Designing an antibody Fv against a thioredoxin-like protein

The target is a thioredoxin-like protein from Lachnospiraceae: MQVTLIVLFAHWCPKCNMMMPVVDEIEEVYKEQLEVVRIDIEKETEIAKDYSIQIVPTFVIMKQGNEVMRMAGIIGEEILKKRIETVIGK

The starting Fv, with its heavy (H:) and light (L:) chains each numbered sequentially: VH: EVQLLESGGGLVQPGGSLRLSCAASGFTIRRYNMNWVRQAPGKGLEWVSSISEFTDTTYYADSLKGRFTISRDNSKNTLYLQMNSLRAEDTAVYYCARLDFSRKSIWGQGTLVTVSS VL: QSVLTQPPSASGTPGQRVTISCTGTSSNILEDNPVSWYQQLPGTAPKLLIYGDSNRASGVPNRFSGSKSGTSASLAISGLRSEDFADYYCGTIDDSKDSTVFGGGTRLEIK

Here is the predicted structure of the unmutated complex.
């Protein structure tokens, strides 16, 4: 089963910068089970509209191309890992 | 305007092969989960296959027994379904679709595949 | 049989309200995953009515509504009109088989 974490961000966003080390850690820890896709909303404006992005960072968990969970802003590393593991099945 | 246009359907003999194409316009298919869904005459919708957003991970309905291959050419913004070892039960209208059940879907108008002697 | 069960048919008279059910054979399939509803007029491609359990697609009249509770999803159509004669399908993903699934479809007759 493909599980994808889509991280929608902007370069001007301090909260996005704070979360990228957490995203990097998650990508390493779950590299066999999770694909991580980072999307710059200023370069990908149509995706931002399609996902109805209101704030950044936004984290969208996709399962077989279907959005099943969404979180925004500063998210604790343990909370984010727990949410991801719920979708992966750990 | 967002559109999907299928082509490549037609009459084929049992055991034959056929490749369906789906040209996408108004969006970039690499960024979305793309699907083939078929409908046999008088029957319901049956999912056939999908290829994942941003990657080339593929999924297939168990009933296909490895006879079909989904792919896409991102430079042509086109989705494909290679169908081999065709059987009479594969006779259907084949739809190309961008599916996410949490969002708006995009469907093509379908292309008819008839497998008959 | 589909893992999503719909009644094969439903009927009503103009102005009435009908409800079409979509029930998972496992309690988890609908609980964890978003559900969409499609209308298929005779001879046409499926048209999206409802996505994300309850959101109406653009241009869909407010007399169409979707809901989901536990193991079941429902499409409600109020103020029935002759133009509502169609087949109706629910769709979602099936985690256990890494697949996409549709219900068997419901043929709505307007009498």
């Amino acid at each position: 089963m493909q599980v994808t974490l889509i991280v929608l961000f902007a370069h001007w966003c301090p909260k996005c910068n704070m979360m990228m080390p957490v995203v990097d850690e998650i990508e390493e820890v779950y590299k066999e089970q999770l694909e991580v896709v980072r999307i710059d909303i200023e370069k990908e404006t149509e995706i931002a509209k399609d996902y109805s992005i209101q704030i950044v960072p936004t984290f969208v968990i996709m399962k077989q191309g279907n959005e099943v969970m969404r979180m925004a802003g500063i998210i604790g590393e343990e909370i984010l890992k727990k949410r991801i593991e719920t979708v992966i099945g750990k | 305007e967002v559109q999907l246009l299928e082509s490549g359907g037609g009459l084929v003999q049992p055991g034959g092969s056929l490749r369906l194409s789906c040209a996408a316009s108004g969006f970039t298919i690499r960024r979305y989960n793309m699907n083939w869904v078929r409908q046999a005459p008088g029957k319901g919708l049956e999912w056939v296959s999908s290829i994942s957003e941003f990657t080339d991970t593929t999924y297939y309905a168990d009933s296909l027994k490895g006879r079909f291959t989904i792919s896409r050419d991102n430079s042509k913004n086109t989705l494909y379904l290679q169908m081999n070892s065709l059987r009479a039960e594969d006779t259907a209208v084949y739809y190309c679709a961008r599916l996410d059940f949490s969002r708006k879907s995009i469907w093509g108008q379908g292309t008819l595949v008839t497998v008959s002697s | 049989q589909s893992v999503l069960t719909q009644p094969p048919s439903a009927s009503g008279t103009p102005g009435q309200r009908v409800t079409i059910s979509c029930t998972g054979t496992s309690s988890n399939i609908l609980e964890d995953n978003p559900v969409s509803w499609y209308q298929q007029l005779p001879g046409t491609a499926p048209k999206l009515l409802i996505y994300g359990d309850s959101n109406r697609a653009s241009g869909v009249p407010n007399r169409f509504s979707g809901s989901k509770s536990g193991t079941s999803a429902s499409l409600a159509i109020s103020g029935l009109r002759s133009e509502d004669f169609a087949d109706y399908y629910c769709g979602t993903i099936d985690d256990s088989k890494d697949s996409t699934v549709f219900g068997g479809g419901t043929r709505l007759e307007i009498k």

All structures and effects on binding described here come from computation, not from measurement.

1. What is the predicted verdict on H:Thr57His? Neutral. In CDR-H2, the threonine rests against target Gln2. Histidine keeps that contact and adds a hydrogen bond to target Glu35, while H:Arg31 settles against target Glu44. The new bond may do little more than replace bonds to water. The starting design remains the running best.

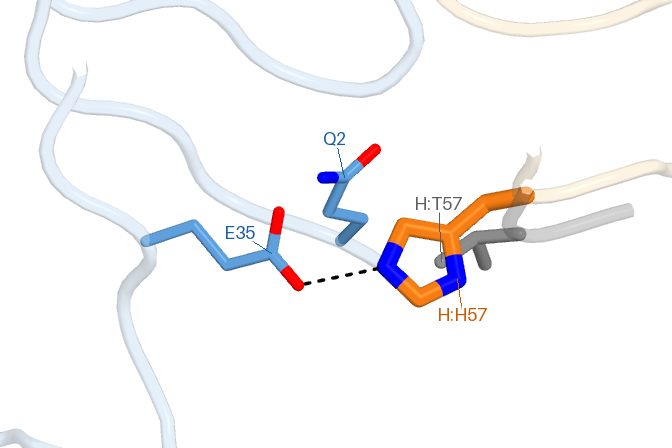
H:Thr57His, with the old side chain in gray, the new one in orange and target Gln2 and Glu35 in blue. Each close-up shows one of several predicted models, with close polar atoms joined by dashes; the description keeps to bonds found in a majority of the models.

2. Does H:Ser52Glu reduce predicted binding to the target? No, it increases it. This CDR-H2 serine has no lasting contact with the target, whereas the longer glutamate reaches target Gln64. Elsewhere, H:Arg30 gains a salt bridge to target Glu44, the H:Arg31 backbone hydrogen-bonds to target Tyr51, and H:Phe54 meets target Ile6. The added reach may help seat both CDR-H1 and CDR-H2. The edit is carried forward.

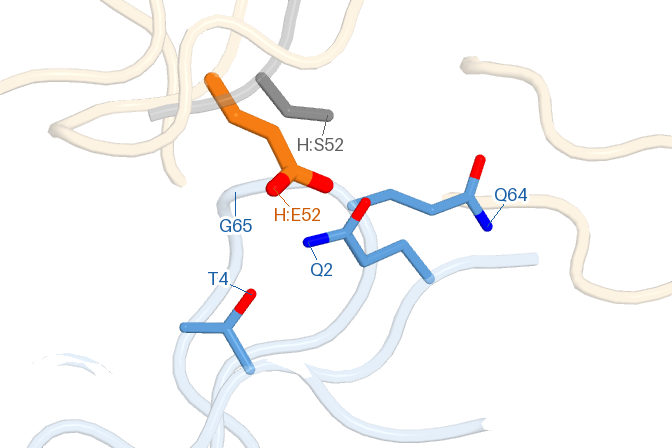
H:Ser52Glu with target Gln2, Thr4, Gln64 and Gly65.

3. Is modelled binding enhanced by the variant combining H:Glu52Gln and H:Glu53Asn? No, it is diminished. H:Gln52 still lies against target Gln64 and adds a hydrogen bond to target Thr4, while its CDR-H2 neighbor only grazes the target in either form. CDR-H1 picks up contacts with target Glu44, Glu46 and Ile47, but loses the salt bridge and backbone bond gained in trial 2. That exchange may be unfavorable, though neither edit can be blamed alone. Both are dropped.

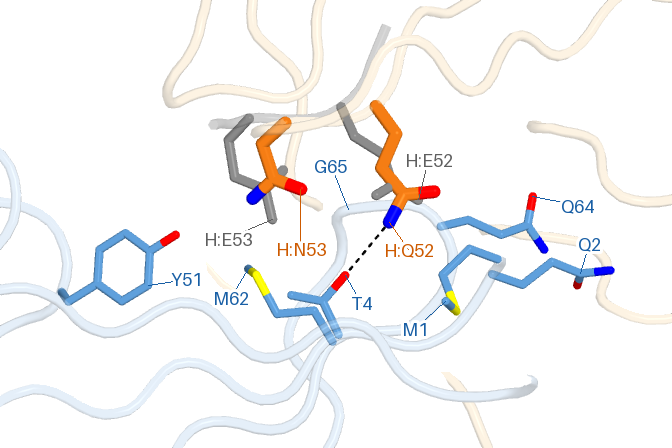
H:Glu52Gln and H:Glu53Asn with target residues including Thr4, Tyr51, Met62 and Gln64.

4. What is the computed verdict on H:Arg103Asn? Strongly detrimental. The CDR-H3 arginine forms a salt bridge with target Glu67, despite lying near the like charge of target Arg70. Asparagine is shorter and uncharged, so it cannot supply that bridge. This is a plausible cause, but the variant cannot be placed reliably on the target, so its contacts are unknown. Arginine stays.

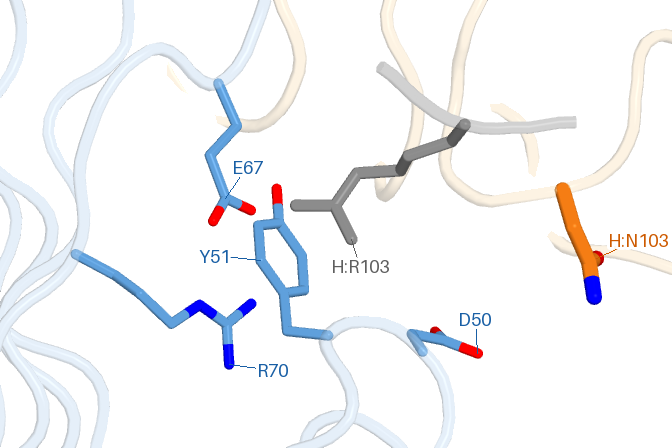
H:Arg103Asn, overlaid on the earlier design's pose, with target Asp50, Tyr51, Glu67 and Arg70.

5. Do H:Tyr59His and L:Lys97Ser together reduce predicted binding? No, they increase it. The CDR-H2 tyrosine leans on target Gln64, and histidine gives up that contact. In CDR-L3, neither the lysine nor the serine engages the target consistently. The contacts do not explain the gain, and it cannot be assigned to either edit. Both join the running best.

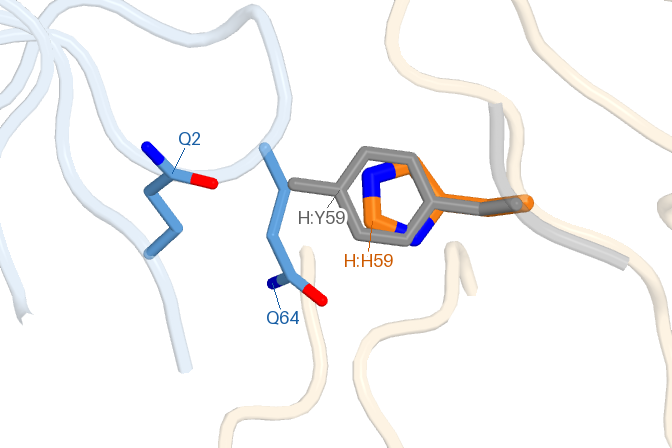
H:Tyr59His with target Gln2 and Gln64.

6. Is binding expected to be enhanced by the H:Asp100Thr variant? No, diminished. This CDR-H3 aspartate sits against target Asn66 and hydrogen-bonds to the backbone of target Glu67. Threonine keeps only the packing, and H:Arg103 loses its salt bridge to target Glu67. New hydrogen bonds from H:Asn33 to the target Gly65 backbone and from H:Glu53 to target Tyr51 apparently fail to compensate. Aspartate stays.

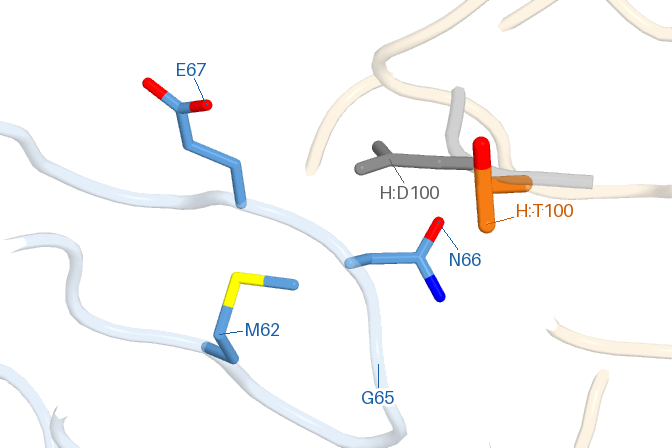
H:Asp100Thr with target Met62, Gly65, Asn66 and Glu67.

7. What is the predicted verdict on H:Ser102His with L:Asp32Val? Detrimental. In CDR-H3, histidine touches target Glu67 just as serine does. In CDR-L1, both aspartate and valine merely skim target Val68, Met69 and Thr86. With so little change, the contacts reveal neither the cause nor the edit responsible. The pair is discarded.

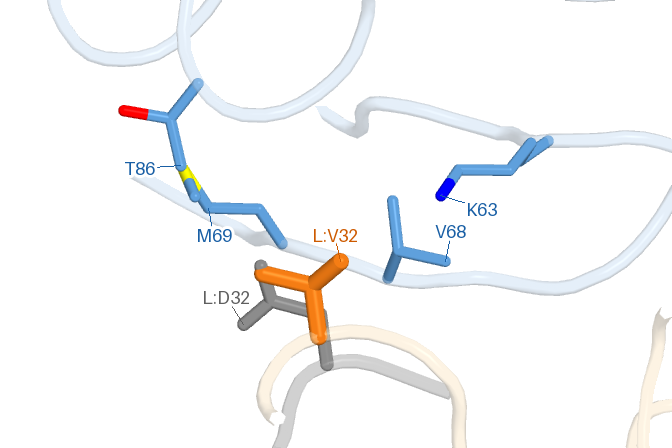
L:Asp32Val with target Lys63, Val68, Met69 and Thr86.

8. Does L:Asp98Leu reduce modelled binding? Yes, it reduces it. The CDR-L3 aspartate lies against target Met1, while leucine lies against target Gln64 instead. H:Arg31 and H:Arg103 add packing with target Ile47 and Glu67, respectively. Losing this contact with the start of the target chain may outweigh those additions. The running best is unchanged.

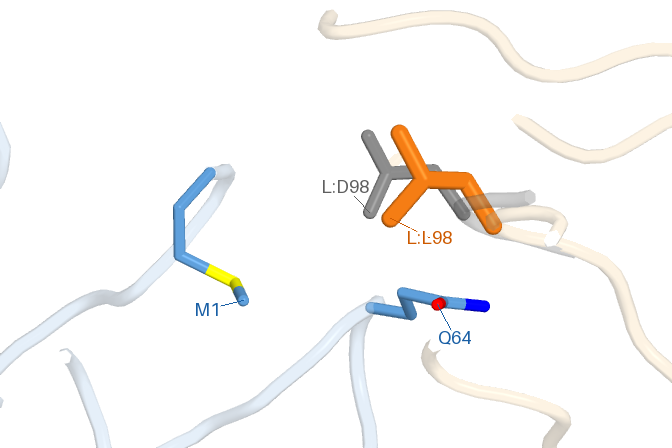
L:Asp98Leu with target Met1 and Gln64.

9. Is predicted binding enhanced by the H:Glu52Gly variant? No, it is greatly diminished. Glutamate reaches target Gln64, but glycine has no side chain and holds no stable contact. It may also make CDR-H2 more flexible. Since serine too fares worse than glutamate, this position seems to need a side chain long enough to meet the target loop. Glutamate stays.

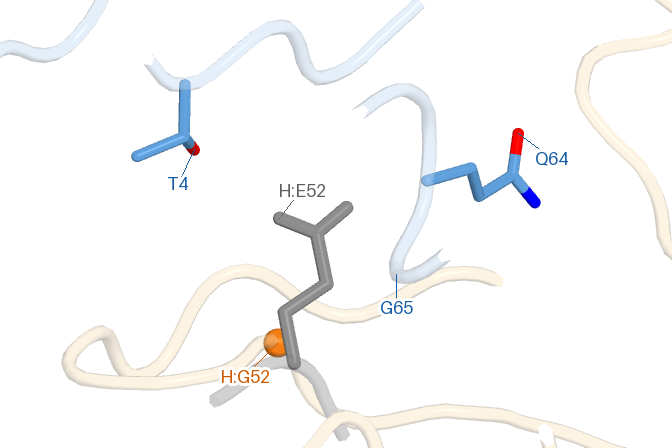
H:Glu52Gly with target Thr4, Gln64 and Gly65.

10. What is the computed verdict on H:Asp100Asn? Detrimental. Asparagine abandons the aspartate's contacts with target Asn66 and Glu67 and bonds to the target Gly65 backbone instead. Despite gains elsewhere at target Gly65 and Tyr51, H:Arg103 again loses its salt bridge, and H:Tyr32 loses its packing with target Asp50. The amide is similar in size to the carboxylate but replaces a hydrogen-bond acceptor with a donor, which may explain the change of partner. The edit is dropped.

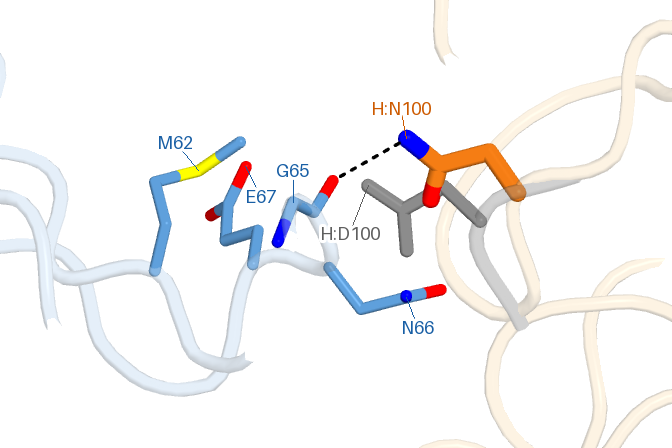
H:Asp100Asn with target Met62, Gly65, Asn66 and Glu67.

11. Does H:Arg31Tyr reduce predicted binding? No, it increases it. The CDR-H1 arginine forms salt bridges with target Glu44 and Asp50. Tyrosine trades these for a hydrogen bond to target Glu44 and packing across target Glu44, Glu46, Ile47 and Asp50, keeping the backbone bond to target Tyr51. H:Glu52 also meets target Gly65, and H:Ser102 bonds to the target Glu67 backbone. Although this mostly helical patch is acidic, a broad ring with a polar tip seems to suit it better than a positive charge. The edit enters the running best.

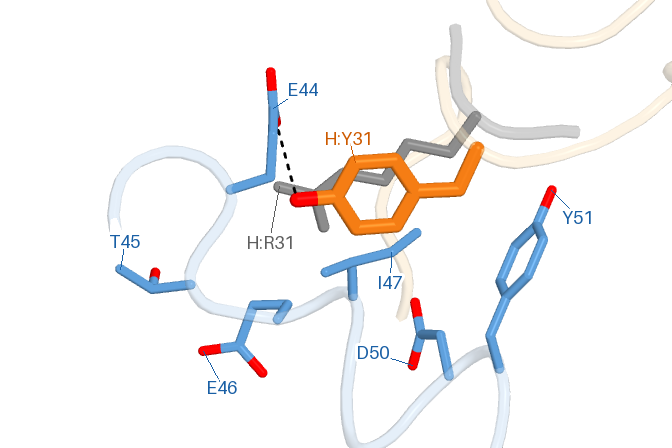
H:Arg31Tyr with target Glu44, Thr45, Glu46, Ile47, Asp50 and Tyr51.

12. Is modelled binding enhanced by the H:Tyr31Gln variant? No, diminished. Glutamine preserves the hydrogen bond to target Glu44 but loses the ring's packing and the backbone bond to target Tyr51. The contacts just gained by H:Glu52 and H:Ser102 disappear, as does that of H:Glu53 with target Met62. This suggests that tyrosine's value lies in covering the helix, beyond any bond at its tip. Tyrosine stays.

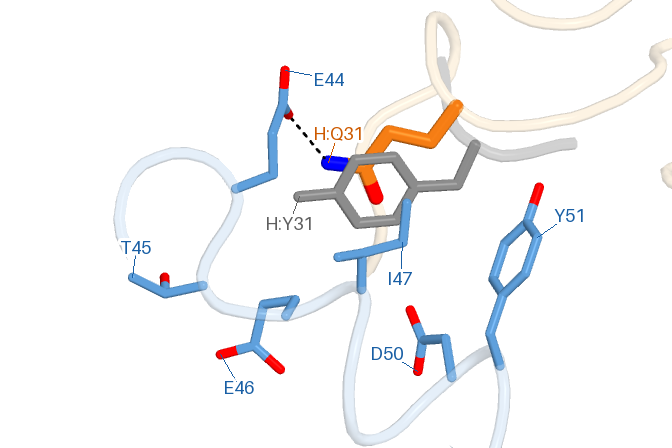
H:Tyr31Gln with target Glu44, Thr45, Glu46, Ile47, Asp50 and Tyr51.

13. What is the predicted verdict on H:Asp100Leu? Strongly detrimental. Leucine's side chain cannot hydrogen-bond to the target Glu67 backbone, and it only brushes target Gly65 and Asn66. H:Tyr32 loses its hydrogen bond to target Asp50, and H:Glu52 parts from target Gln64 and Gly65. Threonine, asparagine and leucine all forfeit the aspartate's backbone bond, and leucine probably fares worst because it offers this polar site no polar group. Aspartate is retained.

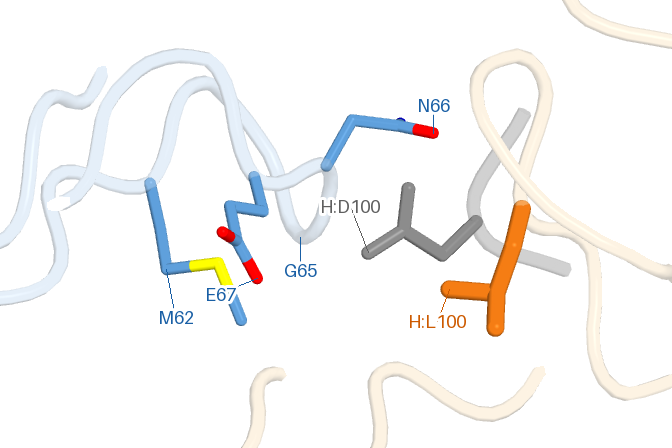
H:Asp100Leu with target Met62, Gly65, Asn66 and Glu67.

14. Do L:Asp32Glu and L:Ile93Leu together reduce computed binding? Yes, they reduce it. The CDR-L1 residue remains at the fringe of the interface. In CDR-L3, isoleucine contacts target Lys63, Gln64 and Asn66, and leucine loses the first of these. A backbone bond to target Gln64 passes from L:Ser99 to L:Asp98, and H:Tyr32 bonds to the backbone of target Asp50 in place of its side chain. Leucine's different branching may fit less well, but the paired edits leave that uncertain. Neither is kept.

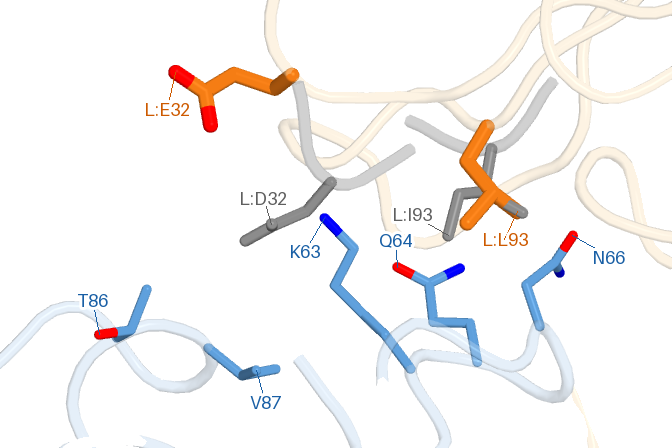
L:Ile93Leu and L:Asp32Glu with target Lys63, Gln64, Asn66, Thr86 and Val87.

15. Is binding expected to be enhanced by the L:Asp95Tyr variant? No, it is sharply diminished. The CDR-L3 aspartate touches target Met1 and Lys63 and forms a salt bridge with that lysine. Tyrosine instead bonds to the lysine's backbone and lies against target Lys63 and Gln64. Other contacts form at target Gln64, but L:Asn33 loses its hydrogen bond to target Lys63, H:Glu52 leaves target Gly65, and H:Thr57 leaves target Gln2. The lost charge or the added bulk could be responsible, and this trial alone cannot separate them. The edit is dropped.

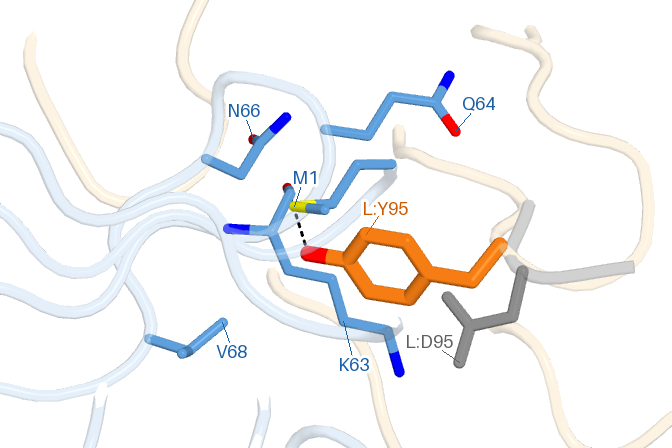
L:Asp95Tyr with target Met1, Lys63, Gln64, Asn66 and Val68.

16. What is the modelled verdict on L:Asp98Leu, now that the running best carries H:Tyr31? Neutral. Here the aspartate hydrogen-bonds to the target Met1 backbone, and leucine replaces that bond with packing against target Met1 and Gln64. H:Tyr32 gains a bond to the target Asp50 backbone, and H:Glu53 meets target Gly65. Unlike in trial 8, leucine stays in touch with target Met1, which may be why it is tolerated. The running best keeps aspartate.

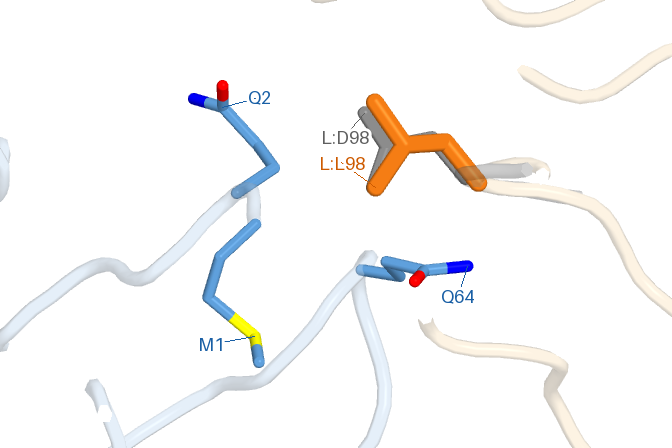
L:Asp98Leu with target Met1, Gln2 and Gln64.

17. Does L:Asp95Val reduce predicted binding? No, binding holds. Valine loses the salt bridge and the contact with target Met1 but still rests against target Lys63, and L:Asn33 keeps its bond to that lysine. The salt bridge therefore appears dispensable, which points to bulk as the likelier problem with tyrosine in trial 15. With no clear gain, the edit is not carried forward.

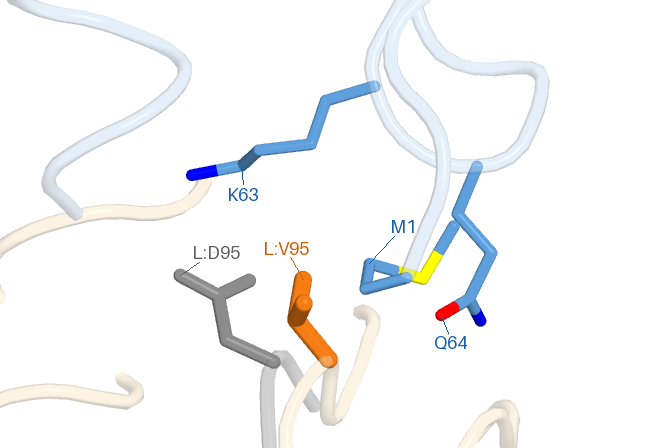
L:Asp95Val with target Met1, Lys63 and Gln64.

The best design overall carries H:Arg31Tyr, H:Ser52Glu, H:Tyr59His and L:Lys97Ser. It is predicted to bind far better than the starting Fv, and its interface is modelled with confidence.

Its sequence is: VH: EVQLLESGGGLVQPGGSLRLSCAASGFTIRYYNMNWVRQAPGKGLEWVSSIEEFTDTTHYADSLKGRFTISRDNSKNTLYLQMNSLRAEDTAVYYCARLDFSRKSIWGQGTLVTVSS VL: QSVLTQPPSASGTPGQRVTISCTGTSSNILEDNPVSWYQQLPGTAPKLLIYGDSNRASGVPNRFSGSKSGTSASLAISGLRSEDFADYYCGTIDDSSDSTVFGGGTRLEIK

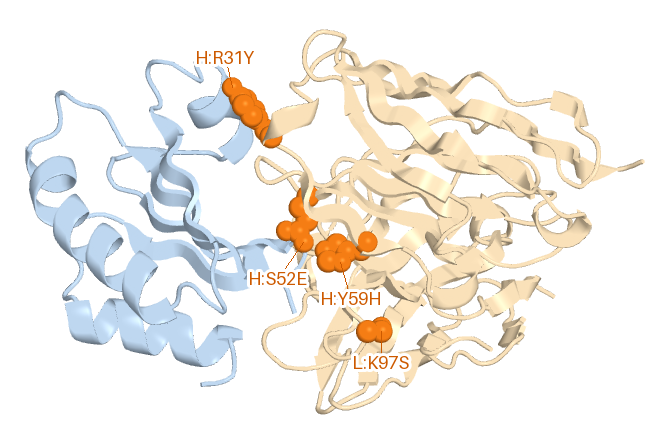
The whole final complex, with the target in pale blue, the binder in pale orange and the side chains that differ from the start as orange spheres.

Against this target, the predictions favor a binder that holds two patches. Along target Glu44 to Tyr51, they favor the broad, hydroxyl-tipped ring of H:Tyr31 over arginine or glutamine. It is flanked by H:Arg30 at target Glu44 and H:Tyr32 at target Asp50, while H:Phe54 covers the hydrophobic target residues Ile6, Val37, Ile39 and Ile47. No trial tests these supporting positions.

Along target Lys63 to Glu67, the predictions favor a long polar side chain, H:Glu52, to reach target Gln64, and a short carboxylate, H:Asp100, to bond to the target Glu67 backbone. They also favor keeping H:Arg103, although its salt bridge is not among the final model's contacts, and, more tentatively, L:Ile93. At L:Asp95, compact size seems to matter more than charge, and H:His59 and L:Ser97 are supported only as a pair.

The edits most strongly disfavored are those that remove the side chain of H:Glu52, make H:Asp100 hydrophobic, shorten and neutralize H:Arg103, or put a bulky ring in place of L:Asp95.